Scientist: The target is coiled-coil-helix-coiled-coil-helix domain-containing protein 7 from hard ticks (Ixodidae): MMTGASSTRTQSFENAAEQRNNNPCFKEQKLSMKCLEDNGYDYDKCQAYFANFKACKGFWLAIVKDRRRKGIHPAMPPLEERDSIKQEYLKQEAQRRRSGGRPGS

The starting binder is an antibody Fv: VH: QVQLVQSGAEVKKPGASVKVSCKASGYTFTKYLINWMRQAPGQGLEWMGWINPKTGRTTYADKFQGRVTFTLDTSISTAYMELSRLRSDDTAVYYCARLNNKLDLGIYGLDIWGQGTLVTVSS VL: DVVMTQSPLSLPVTLGQPASISCRSSQSIEDFHFGIVLHWYLQKPGQSPQLLIYLVSNRASGVPDRFSGSGSGTDFTLKISRVEAEDVGVYYCMQDLQLLITFGQGTKLEIK

Co-folded model of the target and the binder:
Amino acid sequence: MMTGASSTRTQSFENAAEQRNNNPCFKEQKLSMKCLEDNGYDYDKCQAYFANFKACKGFWLAIVKDRRRKGIHPAMPPLEERDSIKQEYLKQEAQRRRSGGRPGS
Amino acid sequence: QVQLVQSGAEVKKPGASVKVSCKASGYTFTKYLINWMRQAPGQGLEWMGWINPKTGRTTYADKFQGRVTFTLDTSISTAYMELSRLRSDDTAVYYCARLNNKLDLGIYGLDIWGQGTLVTVSS
Amino acid sequence: DVVMTQSPLSLPVTLGQPASISCRSSQSIEDFHFGIVLHWYLQKPGQSPQLLIYLVSNRASGVPDRFSGSGSGTDFTLKISRVEAEDVGVYYCMQDLQLLITFGQGTKLEIK
Repeated sequence: MMTGASSTRTQSFENAAEQRNNNPCFKEQKLSMKCLEDNGYDYDKCQAYFANFKACKGFWLAIVKDRRRKGIHPAMPPLEERDSIKQEYLKQEAQRRRSGGRPGS
Repeated sequence: QVQLVQSGAEVKKPGASVKVSCKASGYTFTKYLINWMRQAPGQGLEWMGWINPKTGRTTYADKFQGRVTFTLDTSISTAYMELSRLRSDDTAVYYCARLNNKLDLGIYGLDIWGQGTLVTVSS
Repeated sequence: DVVMTQSPLSLPVTLGQPASISCRSSQSIEDFHFGIVLHWYLQKPGQSPQLLIYLVSNRASGVPDRFSGSGSGTDFTLKISRVEAEDVGVYYCMQDLQLLITFGQGTKLEIK
């Protein structure tokens, strides 16, 4: 290990790039926060954005749980696989709705 | 230099009103909420509410609803807190503080505080 | 309303020894965007409060690494690994869930 690394380095949210890599819903989070800023922190005006962020989090949580159950590693899909996984889900949702099935989470 | 500078000490009688100013410098005044707190002698911190300098929207703690009013003069980067119908138990040091709830400066919380304004309410 | 409860309220400590302050919230304080919105402030004698720790465990700029924060659920702890004379004052935990702020009662740290 190199000497001279700062012992005062913090564990803050300063590393925005690390945050984006670890948070598949970073864009949805930023949009909901922008809604609050644009509307003077009136939470009632931003409920649709909160719902969208919540849905995004729920989707990826379900994906991670399913991959863990199946022994797939890593449990959180790599960045380059995420679009295809989302598109496959949307196809399955469209098929389920045409057959009268209930939407997935 | 980022700072909040408050108006000087006040002595008031019961039933009067007091208006405390909080002048910001060294940062974009409209970017962050201004929160107001008070601290009675020998007591802890008590939150009174906030004002959004961008929109003028306010939120008041339930205890102060109906007696406190927050206002702004954005041309001089100044927030005001007015407390009416003063009682002796309103004797306290009143603080303004900036809330960073964006993490845009690598920090979250009440990161800049005014120096405090002593308001004494006595008969 | 979220009630923040600190213990102890008075904390005499021998210089150079560790100190630990507990804070408990009456309910979850998990913010939709930031996770647990629990912060610690120090008010030194005759001064305004200053931010020490934000979002449970992050030290504010300039805060020595002898200060650390931890916790989960509704139970949180501020630790000072080796108390120095400049650490004297009143420590407050604070939550700001949905921007509705409440403080703990404060813990007065003093050198015995």

How does it sit on the target?

Colleague: It has no pose that can be trusted. All structures and binding effects here, however plausible, are computed rather than measured. Residues are numbered sequentially along each chain.

Scientist: What does phenylalanine in place of heavy-chain Lys102 do?

Colleague: It scores below the start, which remains the baseline. This CDR-H3 position trades a charge for a ring, but neither version has a reliable pose to explain the drop.

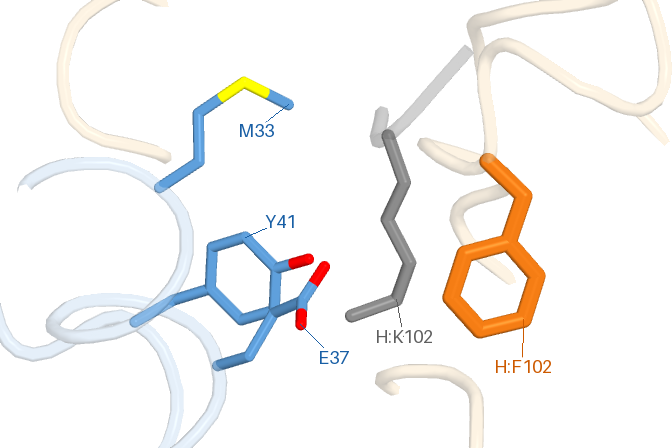
Phenylalanine (orange) in place of heavy-chain Lys102 (gray), with target Met33, Glu37 and Tyr41 (blue). Throughout, dashed lines are the polar contacts of just the one model drawn; some don't hold up in repeat predictions, and the text doesn't count them.

Scientist: And alanine in place of heavy-chain Asn52, with methionine in place of light-chain Phe34?

Colleague: The pair scores far above the start and becomes the baseline. A credible pose appears, with Ala52 in CDR-H2 grazing target Gly40 and Met34 in CDR-L1 resting against target Met33. Smaller or more flexible side chains may fit better here, but neither edit can be credited alone.

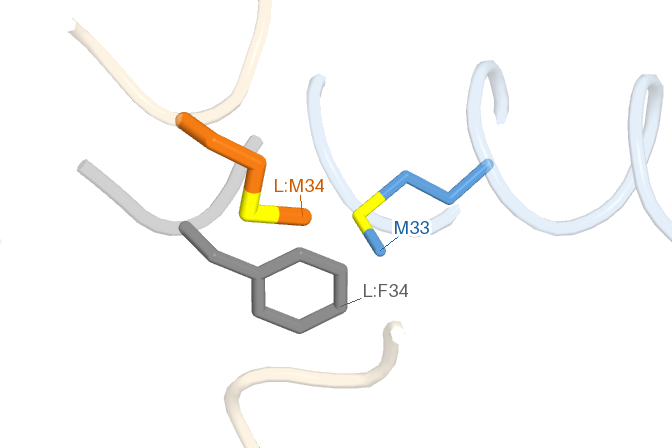
Methionine in place of light-chain Phe34, with target Met33.

Scientist: What about arginine in place of both heavy-chain Leu33 and Asp104?

Colleague: That scores far below the baseline, and the pose becomes uncertain. In the baseline, Leu33 lies against target Tyr41, while Asp104 has no lasting contact. Losing that hydrophobic contact or adding positive charge could be responsible.

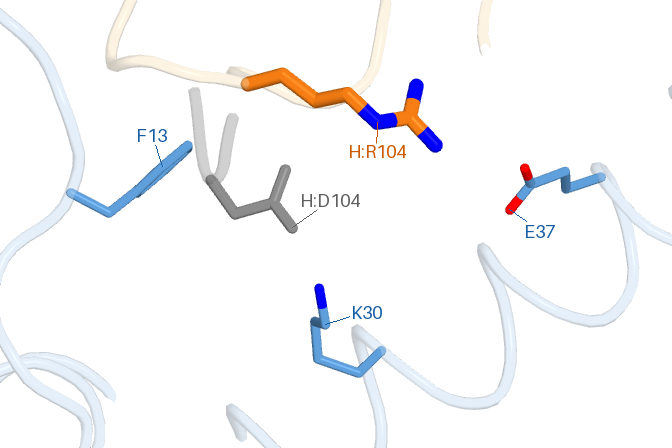
Arginine in place of heavy-chain Asp104, overlaid on the baseline pose with target Phe13, Lys30 and Glu37.

Scientist: Phenylalanine in place of light-chain Asp31?

Colleague: It also scores far below. Aspartate only brushes target Tyr43, yet the variant has no dependable pose. So faint a contact doesn't explain the loss.

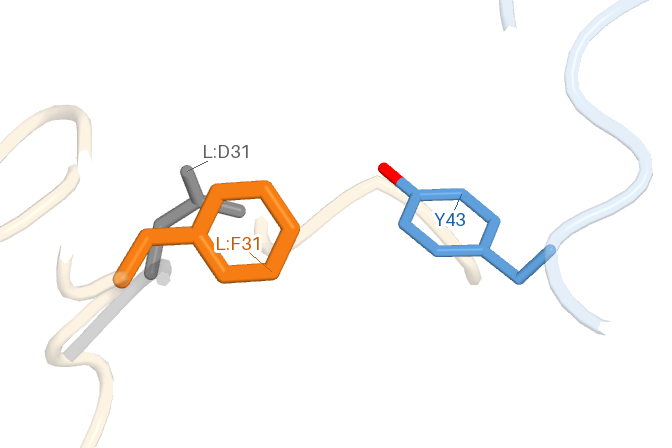
Phenylalanine in place of light-chain Asp31, overlaid on the baseline pose with target Tyr43.

Scientist: How does isoleucine in place of heavy-chain Leu103 fare?

Colleague: It scores level with the baseline and isn't kept. Leucine has no stable contact, whereas isoleucine, in a shifted pose, meets target Phe26, Gln29, Lys30 and Met33 and makes a backbone hydrogen bond to Gln19. Heavy-chain Asn101 loses its packing against target Tyr41, perhaps offsetting the gain.

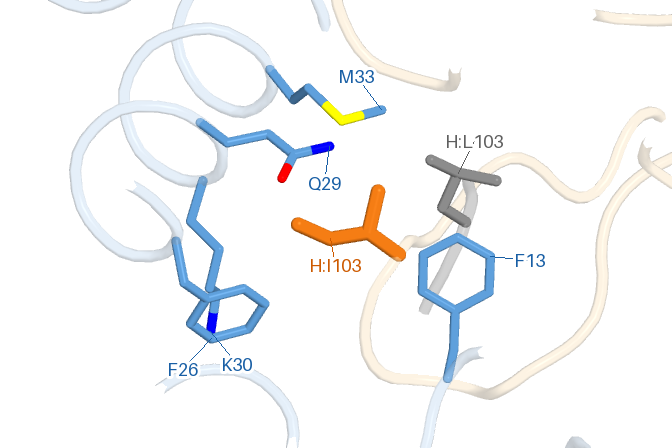
Isoleucine in place of heavy-chain Leu103, with target Phe26, Gln29, Lys30 and Met33.

Scientist: And methionine in place of that same Leu103?

Colleague: Another tie, so leucine stays. The pose moves, but neither side chain holds a target contact.

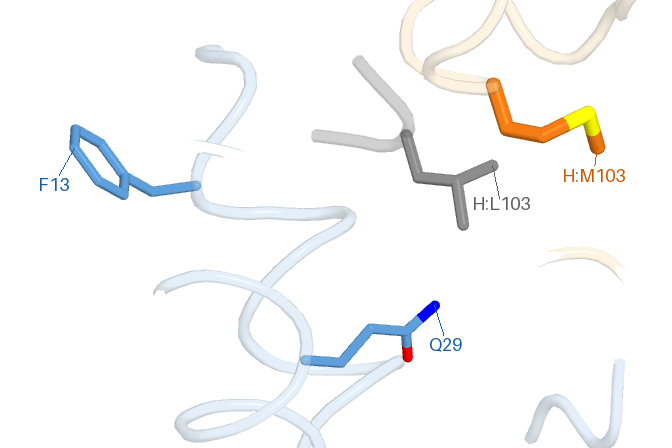
Methionine in place of heavy-chain Leu103, with target Phe13 and Gln29.

Scientist: What of leucine in place of heavy-chain Ile107, plus arginine in place of light-chain Asp31?

Colleague: Together they score far below the baseline, with no reliable pose. Ile107 has no firm contact to lose, and Asp31 only skims target Tyr43. Both trials replacing Asp31 fare badly, so it may support its loop, though this trial cannot separate the edits.

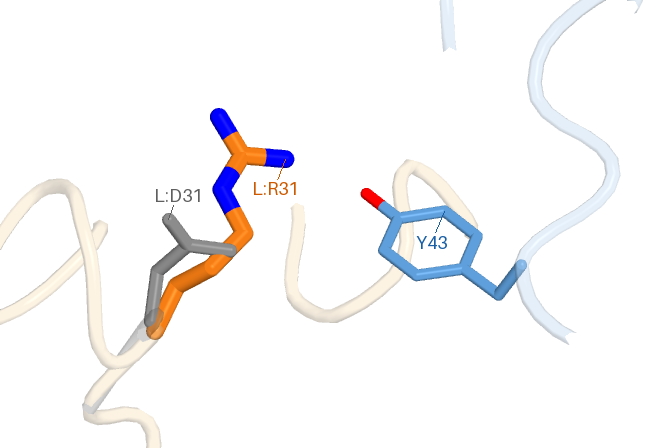
Arginine in place of light-chain Asp31, overlaid on the baseline pose with target Tyr43.

Scientist: Phenylalanine in place of heavy-chain Leu105, with isoleucine in place of neighbouring Gly106?

Colleague: The pair scores about the same and is set aside. Previously unengaged, position 105 now meets target Ala16, and 106 grazes target Arg9. The shifted pose brings heavy-chain Leu103 against target Gln29, Lys30 and Met33, but costs light-chain Phe32 its backbone hydrogen bond to target Lys57.

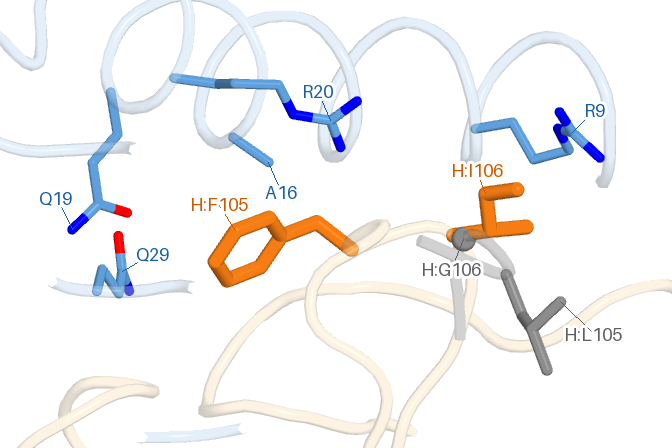
Phenylalanine and isoleucine in place of heavy-chain Leu105 and Gly106, with target Arg9 and Ala16 and the old binder overlaid on the new pose.

Scientist: What about serine in place of heavy-chain Leu105?

Colleague: This scores above the baseline and replaces it. Serine brushes target Phe13, where leucine has no steady partner. The pose shifts, setting heavy-chain Leu103 against target Phe26, Gln29 and Lys30, while heavy-chain Asn101 and light-chain Phe32 lose packing against target Tyr41 and Lys57, respectively. A small polar residue may suit a position with little to bury.

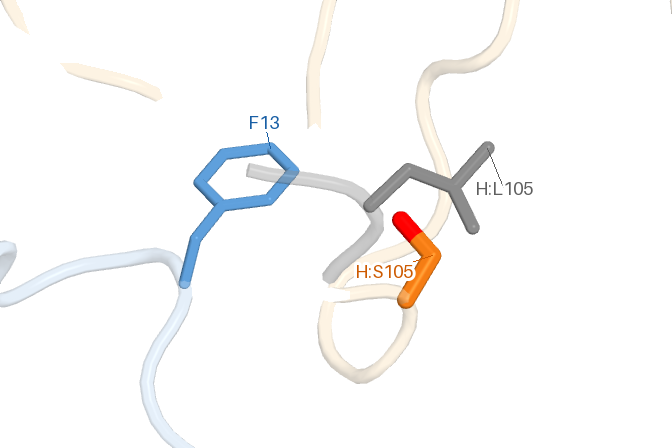
Serine in place of heavy-chain Leu105, with target Phe13.

Scientist: Leucine in place of light-chain Phe32?

Colleague: It scores above the serine variant and becomes the baseline. Both side chains nestle against target Phe50, Phe53 and Lys54, though the backbone hydrogen bond to target Lys57 disappears. Leucine may fit this aromatic patch more comfortably than a rigid ring.

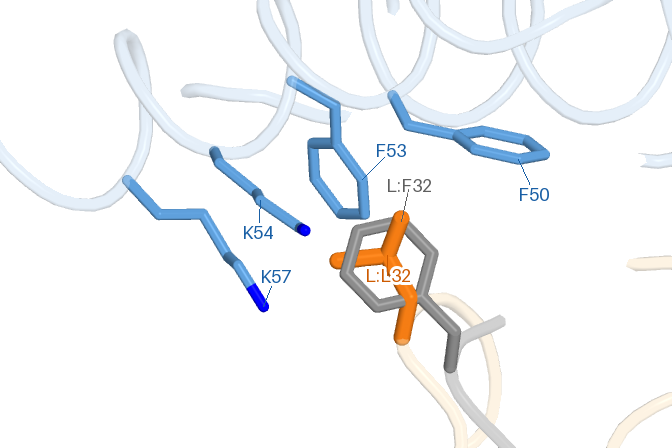
Leucine in place of light-chain Phe32, with target Phe50, Phe53, Lys54 and Lys57.

Scientist: How about glutamine in place of heavy-chain Gly106?

Colleague: There is no real change, so glycine stays. Its faint contacts with target Ser12 and Phe13 vanish as the pose moves, as does the salt bridge from heavy-chain Asp104 to target Lys30.

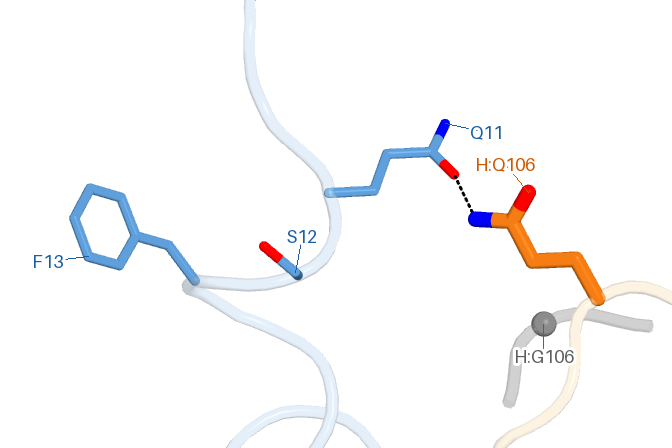
Glutamine in place of heavy-chain Gly106, with target Gln11, Ser12 and Phe13.

Scientist: Leucine in place of light-chain Gln98?

Colleague: It ties and isn't kept. Either CDR-L3 side chain leans on target Tyr43, suggesting the amide is unnecessary.

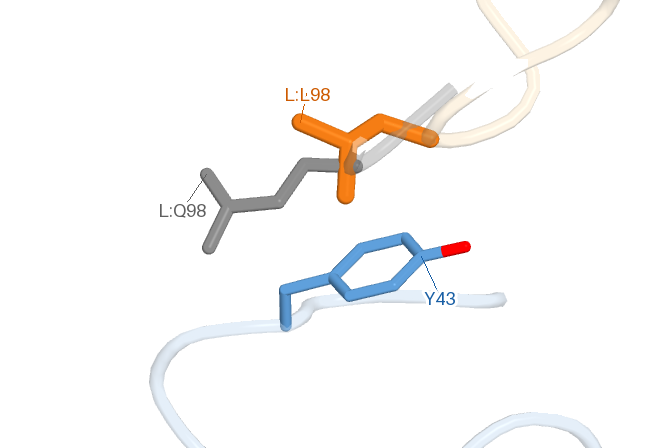
Leucine in place of light-chain Gln98, with target Tyr43.

Scientist: And asparagine in place of heavy-chain Arg57, with valine in place of heavy-chain Ile107?

Colleague: They score level, leaving the baseline intact. Arginine hydrogen-bonds to the backbone of target Gly40 and Tyr41 and lies against Gly40 and Asp42. In a shifted pose, the shorter asparagine keeps only the Gly40 contacts. Position 107 stays unengaged.

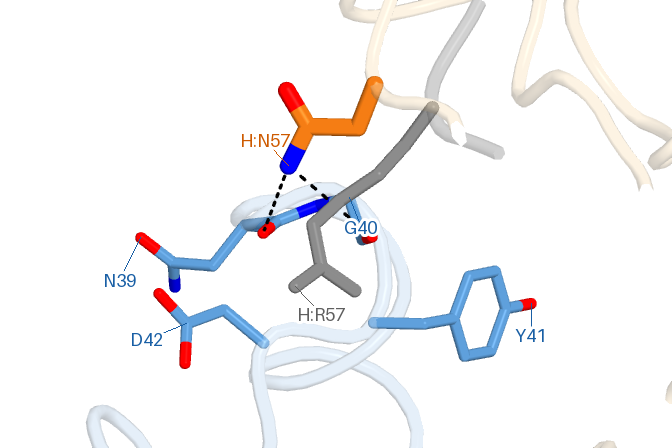
Asparagine in place of heavy-chain Arg57 in the paired variant, with target Gly40, Tyr41 and Asp42.

Scientist: What does asparagine in place of heavy-chain Arg57 do alone?

Colleague: It scores about the same too, and arginine stays. Again the pose shifts and only the Gly40 contacts survive, so arginine's longer reach seems to add little.

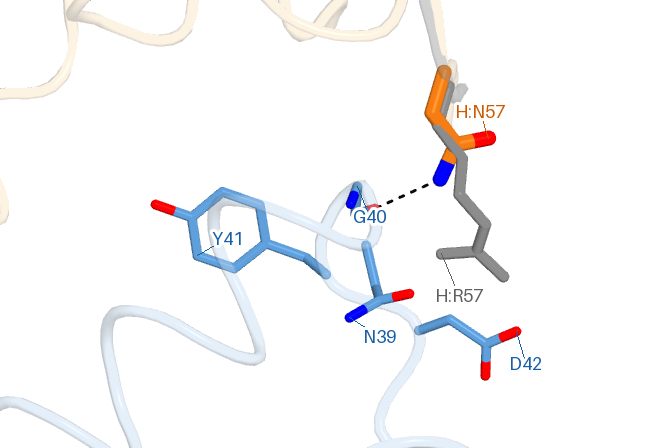
Asparagine in place of heavy-chain Arg57, with target Asn39 through Asp42.

Scientist: Aspartate in place of heavy-chain Gly106, with glycine in place of light-chain Gln98?

Colleague: The pair matches the baseline without replacing it. In the altered pose, position 106 grazes target Ser12 but no longer Phe13, and position 98 only brushes target Tyr43. Heavy-chain Asp104 again loses its salt bridge to target Lys30, which suggests that bridge is dispensable.

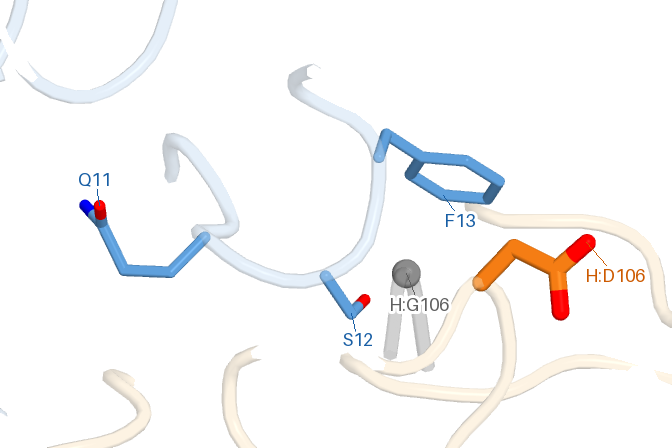
Aspartate in place of heavy-chain Gly106, with target Gln11, Ser12 and Phe13.

Scientist: What about glutamine in place of light-chain Leu55?

Colleague: It scores level and is left behind. The pose moves, but neither residue at this CDR-L2 position steadily engages the target.

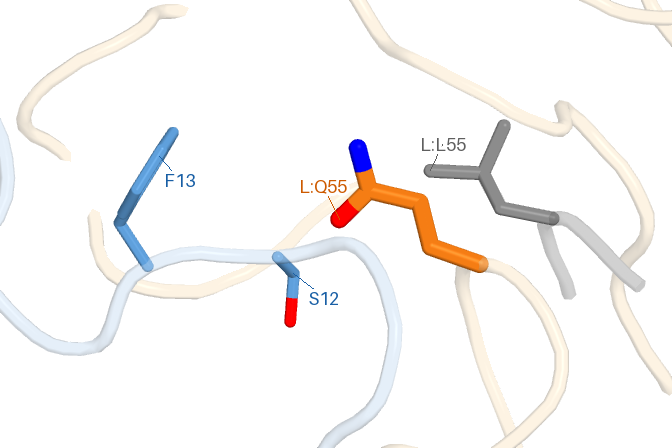
Glutamine in place of light-chain Leu55, with target Ser12 and Phe13.

Scientist: Aspartate in place of light-chain Leu32?

Colleague: That scores below the baseline. The backbone hydrogen bond to target Lys57 returns, but packing against target Phe50, Phe53 and Lys54 is lost. A short, charged side chain probably suits this greasy patch poorly.

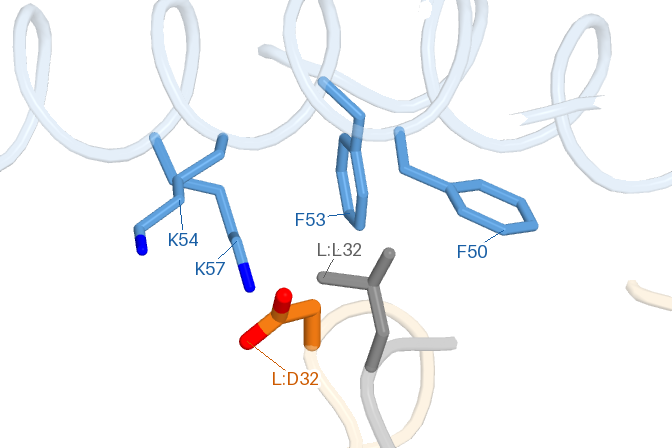
Aspartate in place of light-chain Leu32, with target Phe50, Phe53, Lys54 and Lys57.

Scientist: And glycine in place of light-chain His33?

Colleague: It scores far below the baseline. Histidine hydrogen-bonds to target Ser32 and fits against Ser32, Met33, Phe50 and Phe53, while glycine retains only the backbone hydrogen bond to target Gln29. As the pose shifts, light-chain Leu32 loses target Lys54 and light-chain Met34 loses target Met33, so the ring appears to anchor its neighbours too.

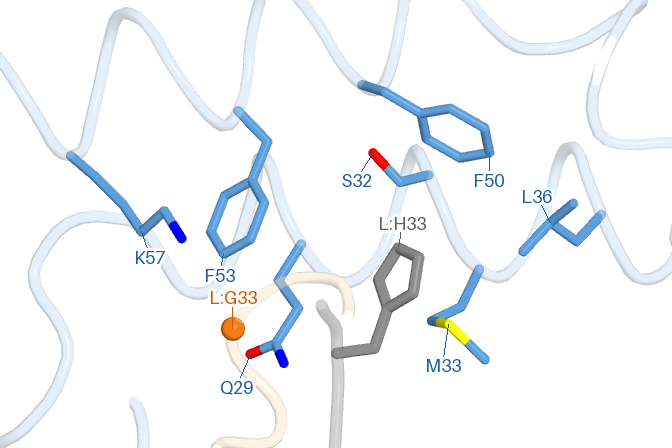
Glycine in place of light-chain His33, with target Gln29, Ser32, Met33, Phe50 and Phe53.

Scientist: Which design is best overall?

Colleague: The one carrying heavy-chain Ala52 and Ser105 with light-chain Leu32 and Met34: VH: QVQLVQSGAEVKKPGASVKVSCKASGYTFTKYLINWMRQAPGQGLEWMGWIAPKTGRTTYADKFQGRVTFTLDTSISTAYMELSRLRSDDTAVYYCARLNNKLDSGIYGLDIWGQGTLVTVSS VL: DVVMTQSPLSLPVTLGQPASISCRSSQSIEDLHMGIVLHWYLQKPGQSPQLLIYLVSNRASGVPDRFSGSGSGTDFTLKISRVEAEDVGVYYCMQDLQLLITFGQGTKLEIK

It scores far above the start, and its interface is predicted with moderate confidence.

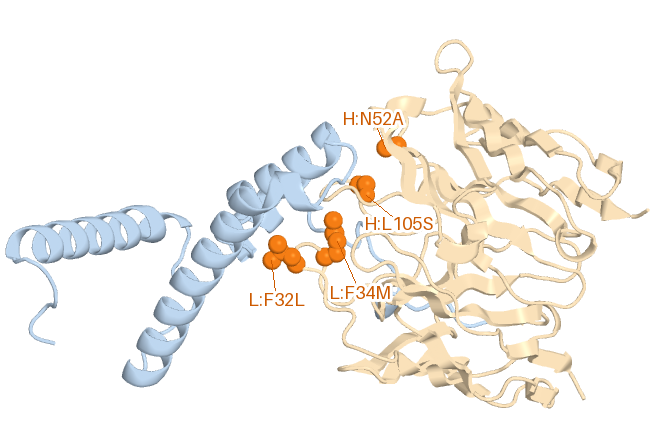
The final complex, with the target pale blue, the binder pale orange and side chains that differ from the start as orange spheres.

Scientist: So what does this target want from a binder?

Colleague: The predictions favor covering the hydrophobic patch on its helices, at Met33, Phe50 and Phe53, with CDR-L1. That calls for aliphatic leucine at light-chain 32 and histidine's hydrogen-bonding ring at 33. Flexible methionine at 34 joins them, though its benefit is seen only alongside heavy-chain Ala52.

Target Tyr41, in a loop, gathers hydrophobic heavy-chain Leu33 and Trp50 and light-chain Leu99, plus a hydrogen bond from heavy-chain Asn101. Heavy-chain Leu103 covers target Gln29, Lys30 and Met33, with small, polar serine favored at heavy-chain 105. Heavy-chain Lys54 and Lys102 form salt bridges with target Asp38 and Glu37, whose worth in this pose is untested.

Heavy-chain 57 and 106 and light-chain 55 and 98 tolerate the edits tried. The predictions disfavor aspartate at light-chain 32, removing the ring of light-chain His33, bulky replacements for light-chain Asp31, and paired arginines at heavy-chain 33 and 104.